How does a nanobody grip a surface where greasy side chains sit among charged ones and exposed backbone? Covering a hydrophobic group is usually favorable, but a polar group stripped of its water needs a new partner. That was the problem posed by this site on a DUF167 domain-containing protein from the Patescibacteria group.

Target sequence: MYLKILVTPHAKKETLKEIGNNRLQISVKERAERNMANSRVRELVSEHLKVPLTGVRIISGHQNPSKMISVADKYLG

Starting nanobody: QLQLVESGGGLVQAGGSMRLSCAASRNIKLYGVGWHRQAPGKQRELVAKIILSFTDYADSVKGRFTISRDNTKNTVYLQMNSLKVEDTAVYYCAAYSAEDDRLYWGQGTQVTVSS

Here is the predicted structure of the unmutated complex.
């Protein structure tokens, strides 16, 4: 399953909002540098969807506020 | 112990529409829910899934089928439009909980598309 996300790094607080059409808006406190924001984004998505962190991968837009995430789960047959 | 009951199947002409329902015995807001189908002599295949508000579809049904949920009714729907004879199958609702690490299945509902 693929999700489009818009990430705001270096925010005052963490937020995650479902905005329809397989999209998320996410704010993280981490800066965009050295994958710190990306790592926190993966954690927030994992927690929100109840999917193991290993099942959440950024597949495009690693250096871009607009990213594509792949989410795997066990009932995909 | 989650129970799932599918309904809404039946006979429909090609090009027609049909809506399937999957009623759950309790709240399934935190469950991933999928529709699977099995045609005669074929393996069961995932058709559509929904996790929270997020959806995904098999390529063969994209643009024709829509999965949705109403958490106030503990129900997940599959709206099937532009039906083809190839869509003829038994349709199963499945729900997965990461906390239970268990997949729950309904009994299935037959969909028959005639030309």
């Amino acid at each position: 399953m693929y999700l489009k996300i818009l990430v705001t790094p270096h925010a005052k607080k963490e937020t995650l909002k479902e905005i329809g059409n397989n999209r998320l808006q996410i704010s993280v406190k981490e800066r965009a540098e050295r994958n710190m924001a990306n790592s926190r984004v993966r954690e927030l998505v994992s927690e929100h969807l109840k999917v193991p962190l290993t099942g959440v991968r950024i597949i495009s837009g690693h250096q871009n506020p607009s990213k594509m995430i792949s989410v795997a789960d066990k009932y995909l047959g | 112990q989650l129970q799932l009951v599918e309904s809404g199947g039946g006979l429909v002409q090609a090009g027609g529409s049909m809506r399937l329902s999957c009623a759950a015995s309790r709240n399934i807001k935190l469950y991933g829910v999928g529709w699977h189908r099995q045609a005669p002599g074929k393996q069961r295949e995932l058709v559509a899934k929904i996790i929270l508000s997020f959806t995904d579809y098999a390529d063969s049904v994209k643009g024709r089928f829509t999965i949705s949920r109403d958490n106030t009714k503990n129900t997940v729907y599959l709206q099937m439009n532009s039906l083809k004879v190839e869509d003829t199958a038994v349709y199963y609702c499945a729900a997965y909980s990461a906390e239970d690490d268990r997949l729950y299945w309904g009994q299935g509902t037959q969909v028959t598309v005639s030309s």

Numbering runs sequentially along each chain and follows no antibody scheme. The structures, and the effect of every mutation, were computed rather than measured.

The first design made L103Y in the binder's CDR3. The starting nanobody could not be placed reliably on the target, so the leucine had no contacts to describe. The mutant was a better predicted binder and became the running best. Y103 hydrogen-bonded to the backbone of target K74 and lay against K74 and G77, which suggested that it helped secure the C-terminal end of the target sequence.

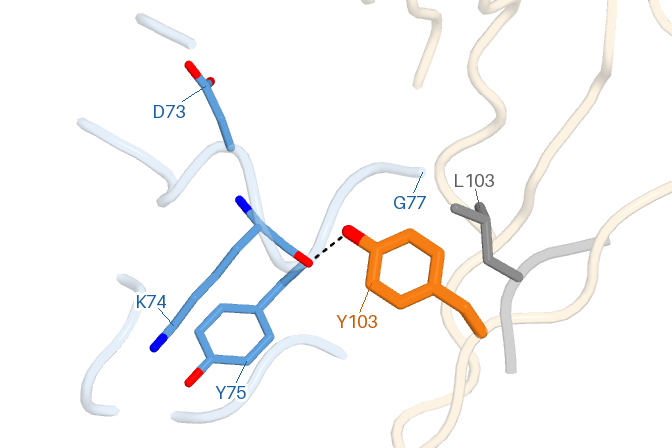
L103Y beside target K74 and G77, with the old side chain in gray, the new one in orange and target residues in blue. Dashes in these pictures mark polar contacts in a single prediction; a bond that most other predictions lack is treated as absent in the text.

Next came F54V in CDR2, where the phenylalanine rested against target L3, N22, R23 and L24. It scored far below the running best. No dependable binding mode emerged, perhaps because valine, though hydrophobic, was too short to cover that patch.

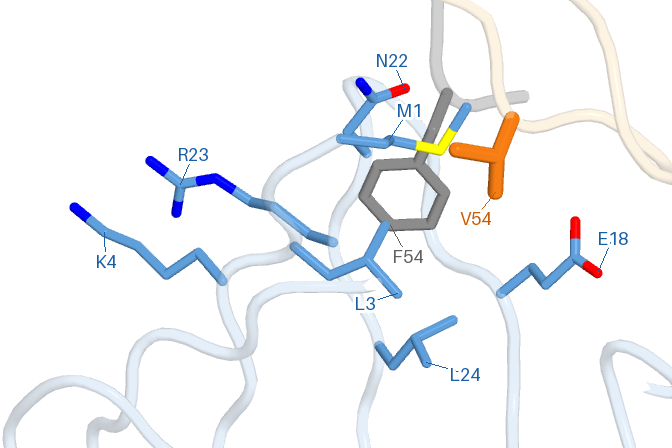
F54V with target L3, N22, R23 and L24.

F54N exchanged the same ring, with its contacts to target L3 and L24, for a small amide. This was predicted to be very harmful. The binder's placement became uncertain, and a polar group was probably a poor partner for the leucines.

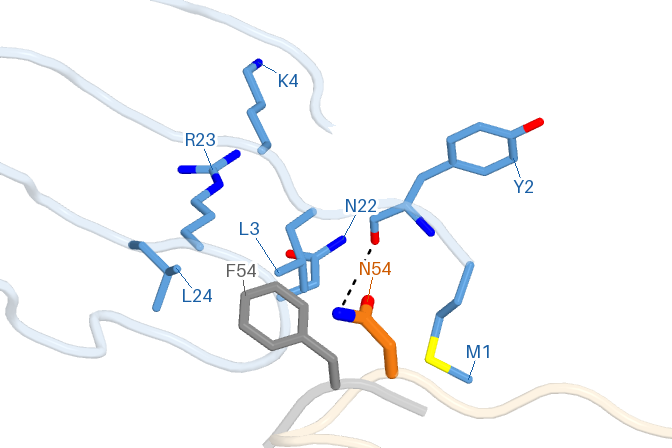
F54N near target L3, N22, R23 and L24.

K49W changed a CDR2 lysine that touched target M1 and L76 and formed a salt bridge with D73. The design was a much poorer predicted binder, with no well-defined complex. Tryptophan removed the positive charge, and its rigid bulk may also have been hard to accommodate.

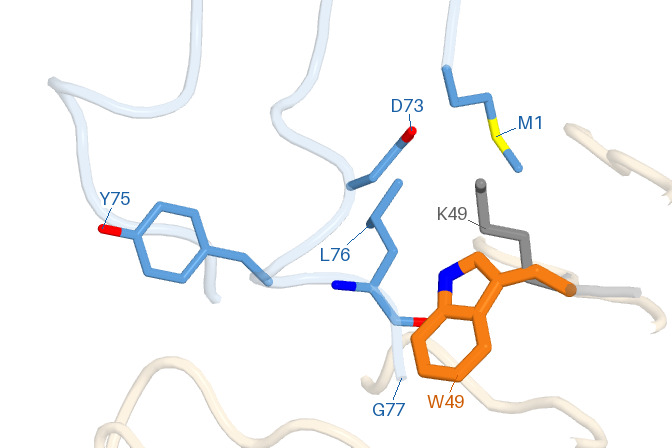
K49W laid onto the earlier design's pose, with target M1, D73 and L76.

F54R put a long, charged side chain in place of the ring lying on target L3, N22, R23 and L24. It scored far below the running best and could not be positioned with confidence. Size alone was apparently not enough, and a positive charge plausibly suited neither the leucines nor target R23.

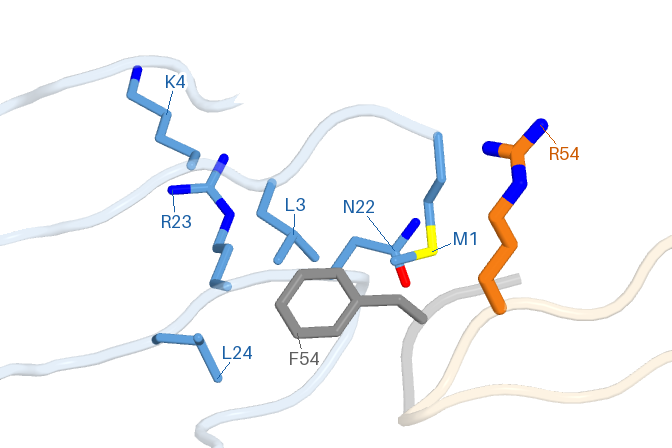
F54R alongside target L3, N22, R23 and L24.

K49M replaced the lysine paired with target D73 by a neutral chain of similar shape. The mutation was predicted to be very harmful, leaving the binding mode unresolved. Since methionine ought to fit roughly where lysine does, this pointed to the lost charge as the problem shared with K49W.

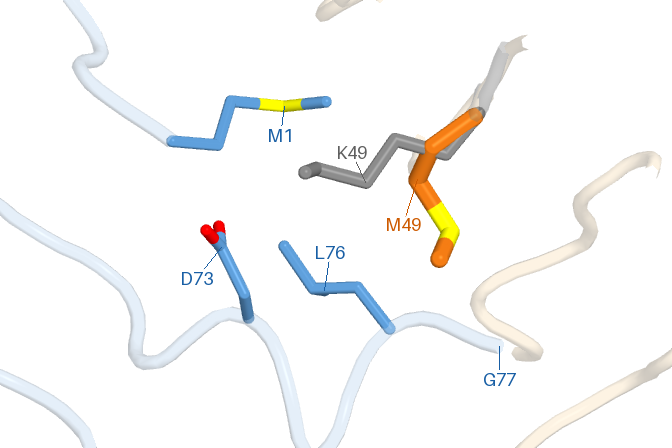
K49M superimposed on the earlier design's pose, with target M1, D73 and L76.

F54D introduced a carboxylate where the ring met target L3, L24 and the neighboring R23. It was a far poorer predicted binder and had no reliable placement. Any attraction to the arginine seemingly could not replace the broad nonpolar face, which all four substitutions had taken away. F54 stayed.

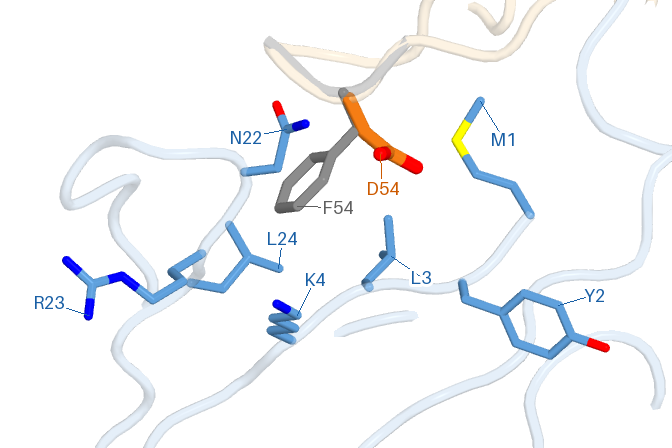
F54D laid onto the earlier design's pose, near target L3, R23 and L24.

Y103W enlarged the CDR3 residue that hydrogen-bonded to the target K74 backbone and touched G77. It scored about level with the running best, so tyrosine was kept. W103 still lay against G77 but no longer engaged K74. Elsewhere, binder L52 gained contact with target H48, and binder F54 with target M1 and L49. Against that, binder V33 and H36 lost their hydrogen bonds to the backbone of target L76 and G77, and binder K49 lost contact with L76. The gains and losses may have cancelled.

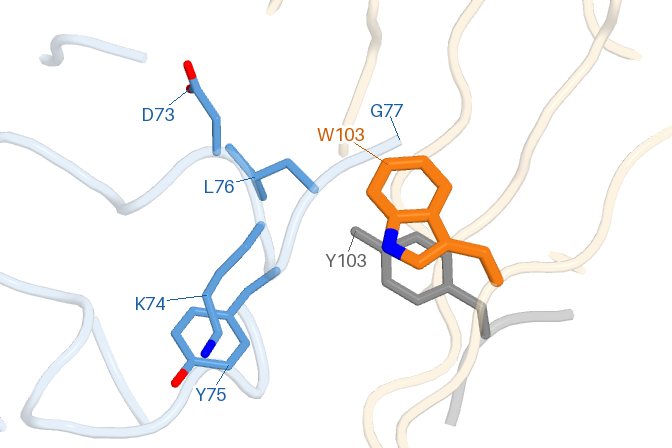
Y103W with target K74, L76 and G77.

G34H added a side chain to a CDR1 glycine that only grazed target L76 and G77. This was predicted to be very harmful. No trustworthy complex was obtained, possibly because the imidazole took up room needed by the target's tail.

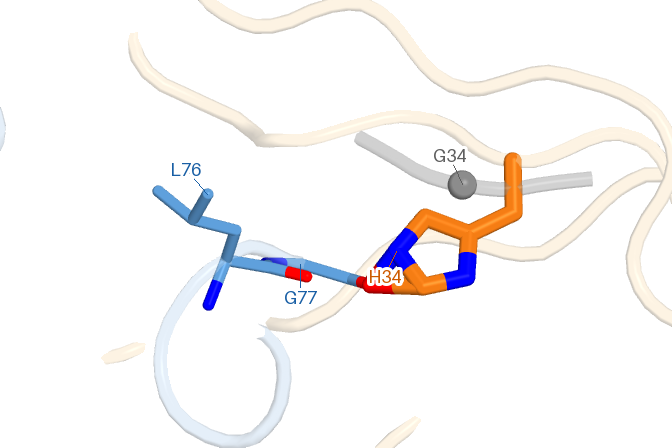
G34H next to target L76 and G77.

G32M altered a nearby CDR1 glycine, also in only faint contact with target L76 and G77. It scored far below the running best, and its position on the target was uncertain. The methionine may have crowded the tail or disfavored a backbone shape that glycine allowed.

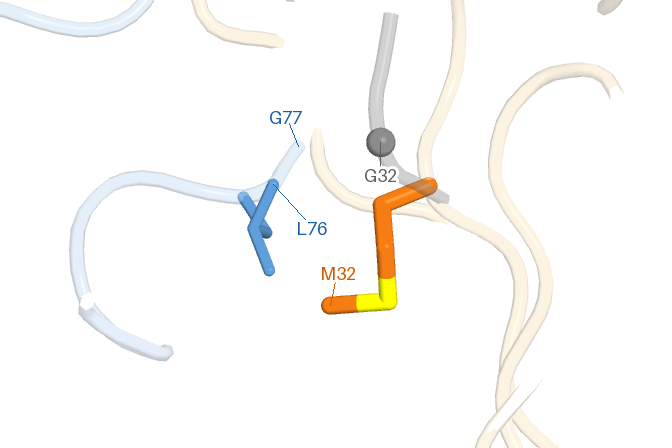
G32M next to target L76 and G77.

L30D placed an acid in CDR1, where the leucine leaned on target K50. The design was a much better predicted binder and became the running best, now carrying L30D+L103Y. D30 kept the contact with K50 and added a salt bridge, the likely source of the gain, since leucine had offered nothing to the lysine's charge. CDR2 contacts shifted as well: binder L52 reached target H48, while binder F54 picked up target M1 and L49 and left R23.

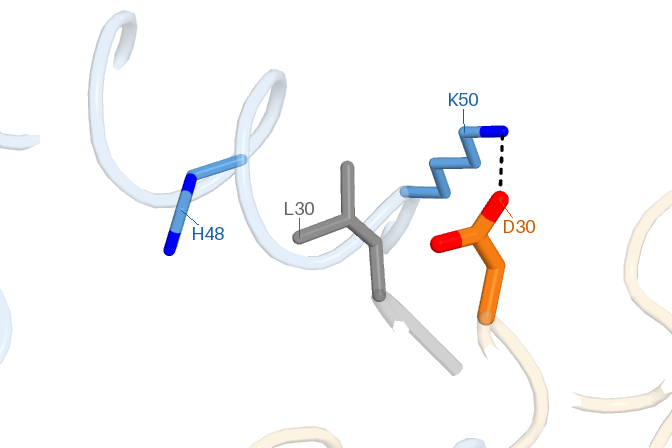
L30D with target H48 and K50.

On that background, G32N gave a small polar side chain to the glycine skimming target L76 and G77. It was predicted to be very harmful. N32 formed a hydrogen bond to target D73, but the binder's framework residue H36 lost its bond to the target G77 backbone. The new interaction seemed to come at the cost of seating the tail.

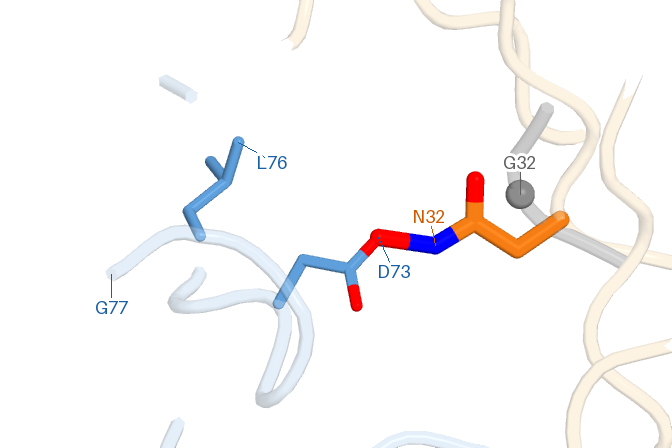
G32N near target D73, L76 and G77.

Y103L restored the starting leucine in place of the tyrosine that held target K74 and G77. It scored far below the running best. L103 lay against target Y75 instead, and the salt bridges from binder D30 and K49 disappeared, as did the bond from binder H36 to target G77. Binder K49 and D56 found new hydrogen bonds to the backbone of target G77 and M1, respectively, and binder Y96 met target L76. Position 103 thus appeared to influence how the wider interface settled.

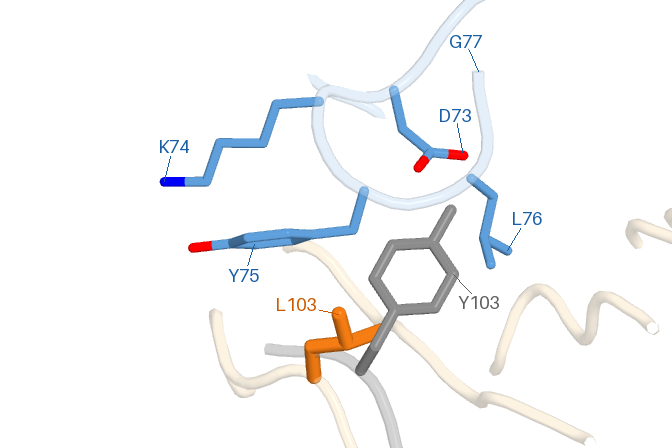
Y103L with target K74, Y75 and G77.

G32M was then tried with D30 present, again replacing the glycine that brushed target L76 and G77. The design was a much poorer predicted binder and lacked a credible placement. Together with G32N, it suggested that this position had little tolerance for a side chain, polar or not.

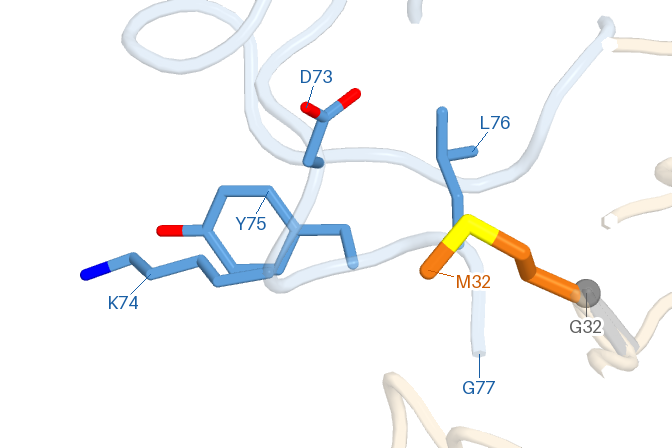
G32M overlaid on the earlier design's pose, with target D73, L76 and G77.

L52H changed a CDR2 leucine that sat against target E18 and H48. The mutation was predicted to be helpful and was carried forward in the running best. H52 retained those contacts, hydrogen-bonded to both residues and also touched target L49. An imidazole can donate and accept hydrogen bonds while offering a flat packing surface, which probably suited this partly polar spot better than leucine did.

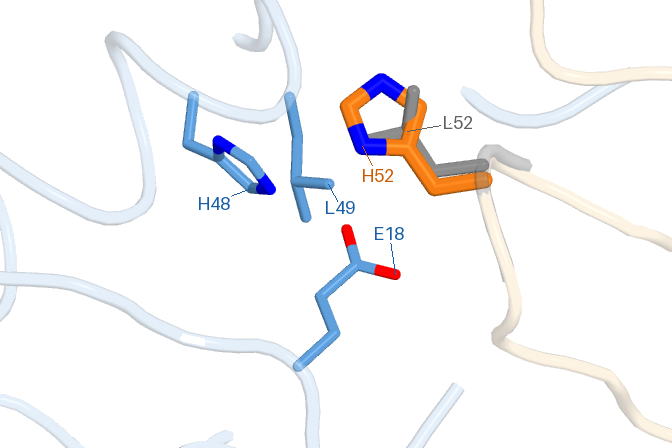
L52H among target E18, H48 and L49.

H52V swapped that histidine, bonded to target E18 and H48, for a branched hydrocarbon. It scored far below the running best. V52 touched only target L49. The backbone of binder S53 also lost its hydrogen bond to E18, and binder D30 lost its salt bridge to target K50. These polar losses presumably outweighed any relief as binder D56 moved away from the like-charged target D73.

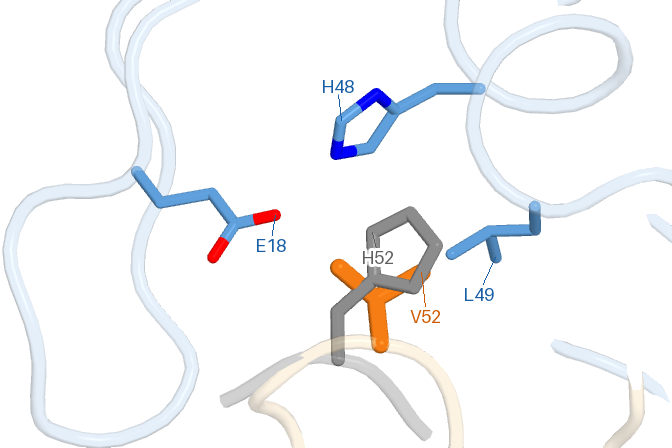
H52V with target E18, H48 and L49.

H52A trimmed the ring contacting target E18, H48 and L49 to a methyl group. This was a poorer predicted binder, though the drop was smaller than with valine. A52 scarcely reached those residues, binder D30 again lost its salt bridge, binder F54 lost target M1, and binder D56 drew away from target D73. Missing hydrogen bonds could account for both drops, but the contacts did not clearly explain why valine fared worse.

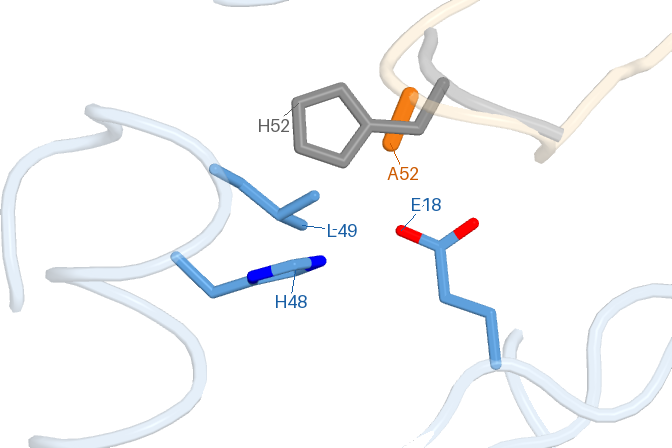
H52A beside target E18, H48 and L49.

G34N put an amide on the CDR1 glycine that by now just grazed target G77. It was predicted to be very harmful. N34 made fuller contact with G77, but the backbone-to-backbone hydrogen bond between binder V33 and target L76 was lost, and binder D56 left target M1 and D73. As with histidine here, the side chain probably kept the target's tail from approaching closely.

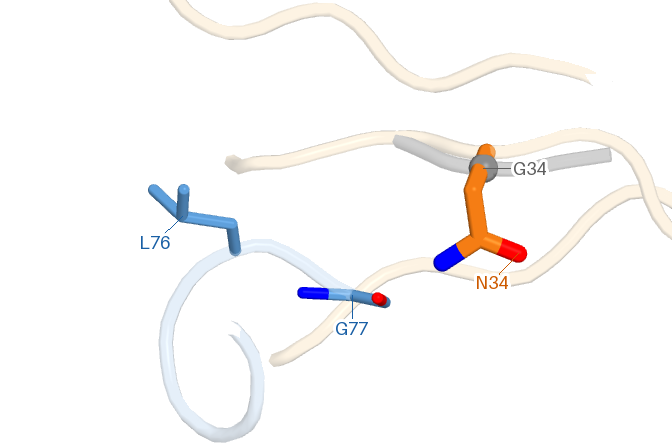
G34N near target L76 and G77.

Y103N shortened the residue that lay on target K74 and G77 and bonded to the K74 backbone. The mutation was predicted to be harmless but no real gain, so Y103 remained. N103 hydrogen-bonded to the backbone of both K74 and G77. Binder K49, A94 and Y96 gained packing against target D73, G77 and L76, respectively, and binder D56 was no longer close to D73. Backbone bonding and these adjustments apparently made up for the missing ring.

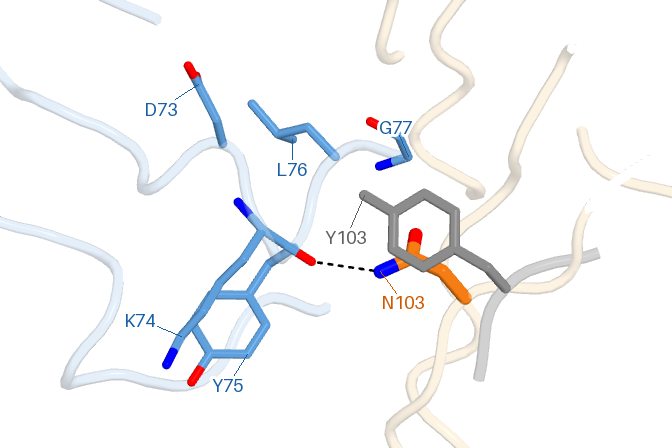
Y103N with target D73, K74, L76 and G77.

The best design overall was L30D+L52H+L103Y. It scored far above the starting nanobody, and its interface was predicted with confidence.

Final sequence: QLQLVESGGGLVQAGGSMRLSCAASRNIKDYGVGWHRQAPGKQRELVAKIIHSFTDYADSVKGRFTISRDNTKNTVYLQMNSLKVEDTAVYYCAAYSAEDDRYYWGQGTQVTVSS

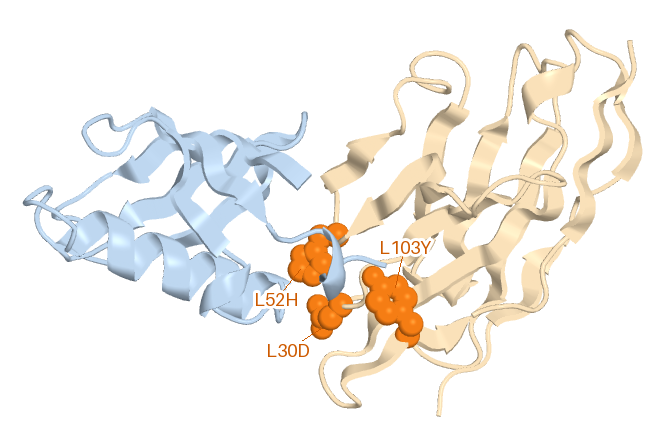
The whole final complex, with the target in pale blue, the binder in pale orange and the side chains of L30D+L52H+L103Y as orange spheres.

For this target, the predictions favored a broad hydrophobic ring at binder position 54, covering target M1, L3, L24 and L49; the smaller, polar and charged replacements all scored far lower. Around it they favored matched polar partners: an acid at binder 30 for target K50, a lysine at binder 49 for target D73, and a histidine at binder 52 for target E18 and H48. Nonpolar side chains were disfavored at each of those positions.

The predictions also favored holding the target's tail by its backbone, through binder V33 and H36. At binder 103, tyrosine, tryptophan and asparagine were comparable and all reached target G77, whereas leucine did not and scored lower. Binder positions 32 and 34 were best left as glycine, since every side chain tried there was predicted to be very harmful, even when it made a new contact of its own.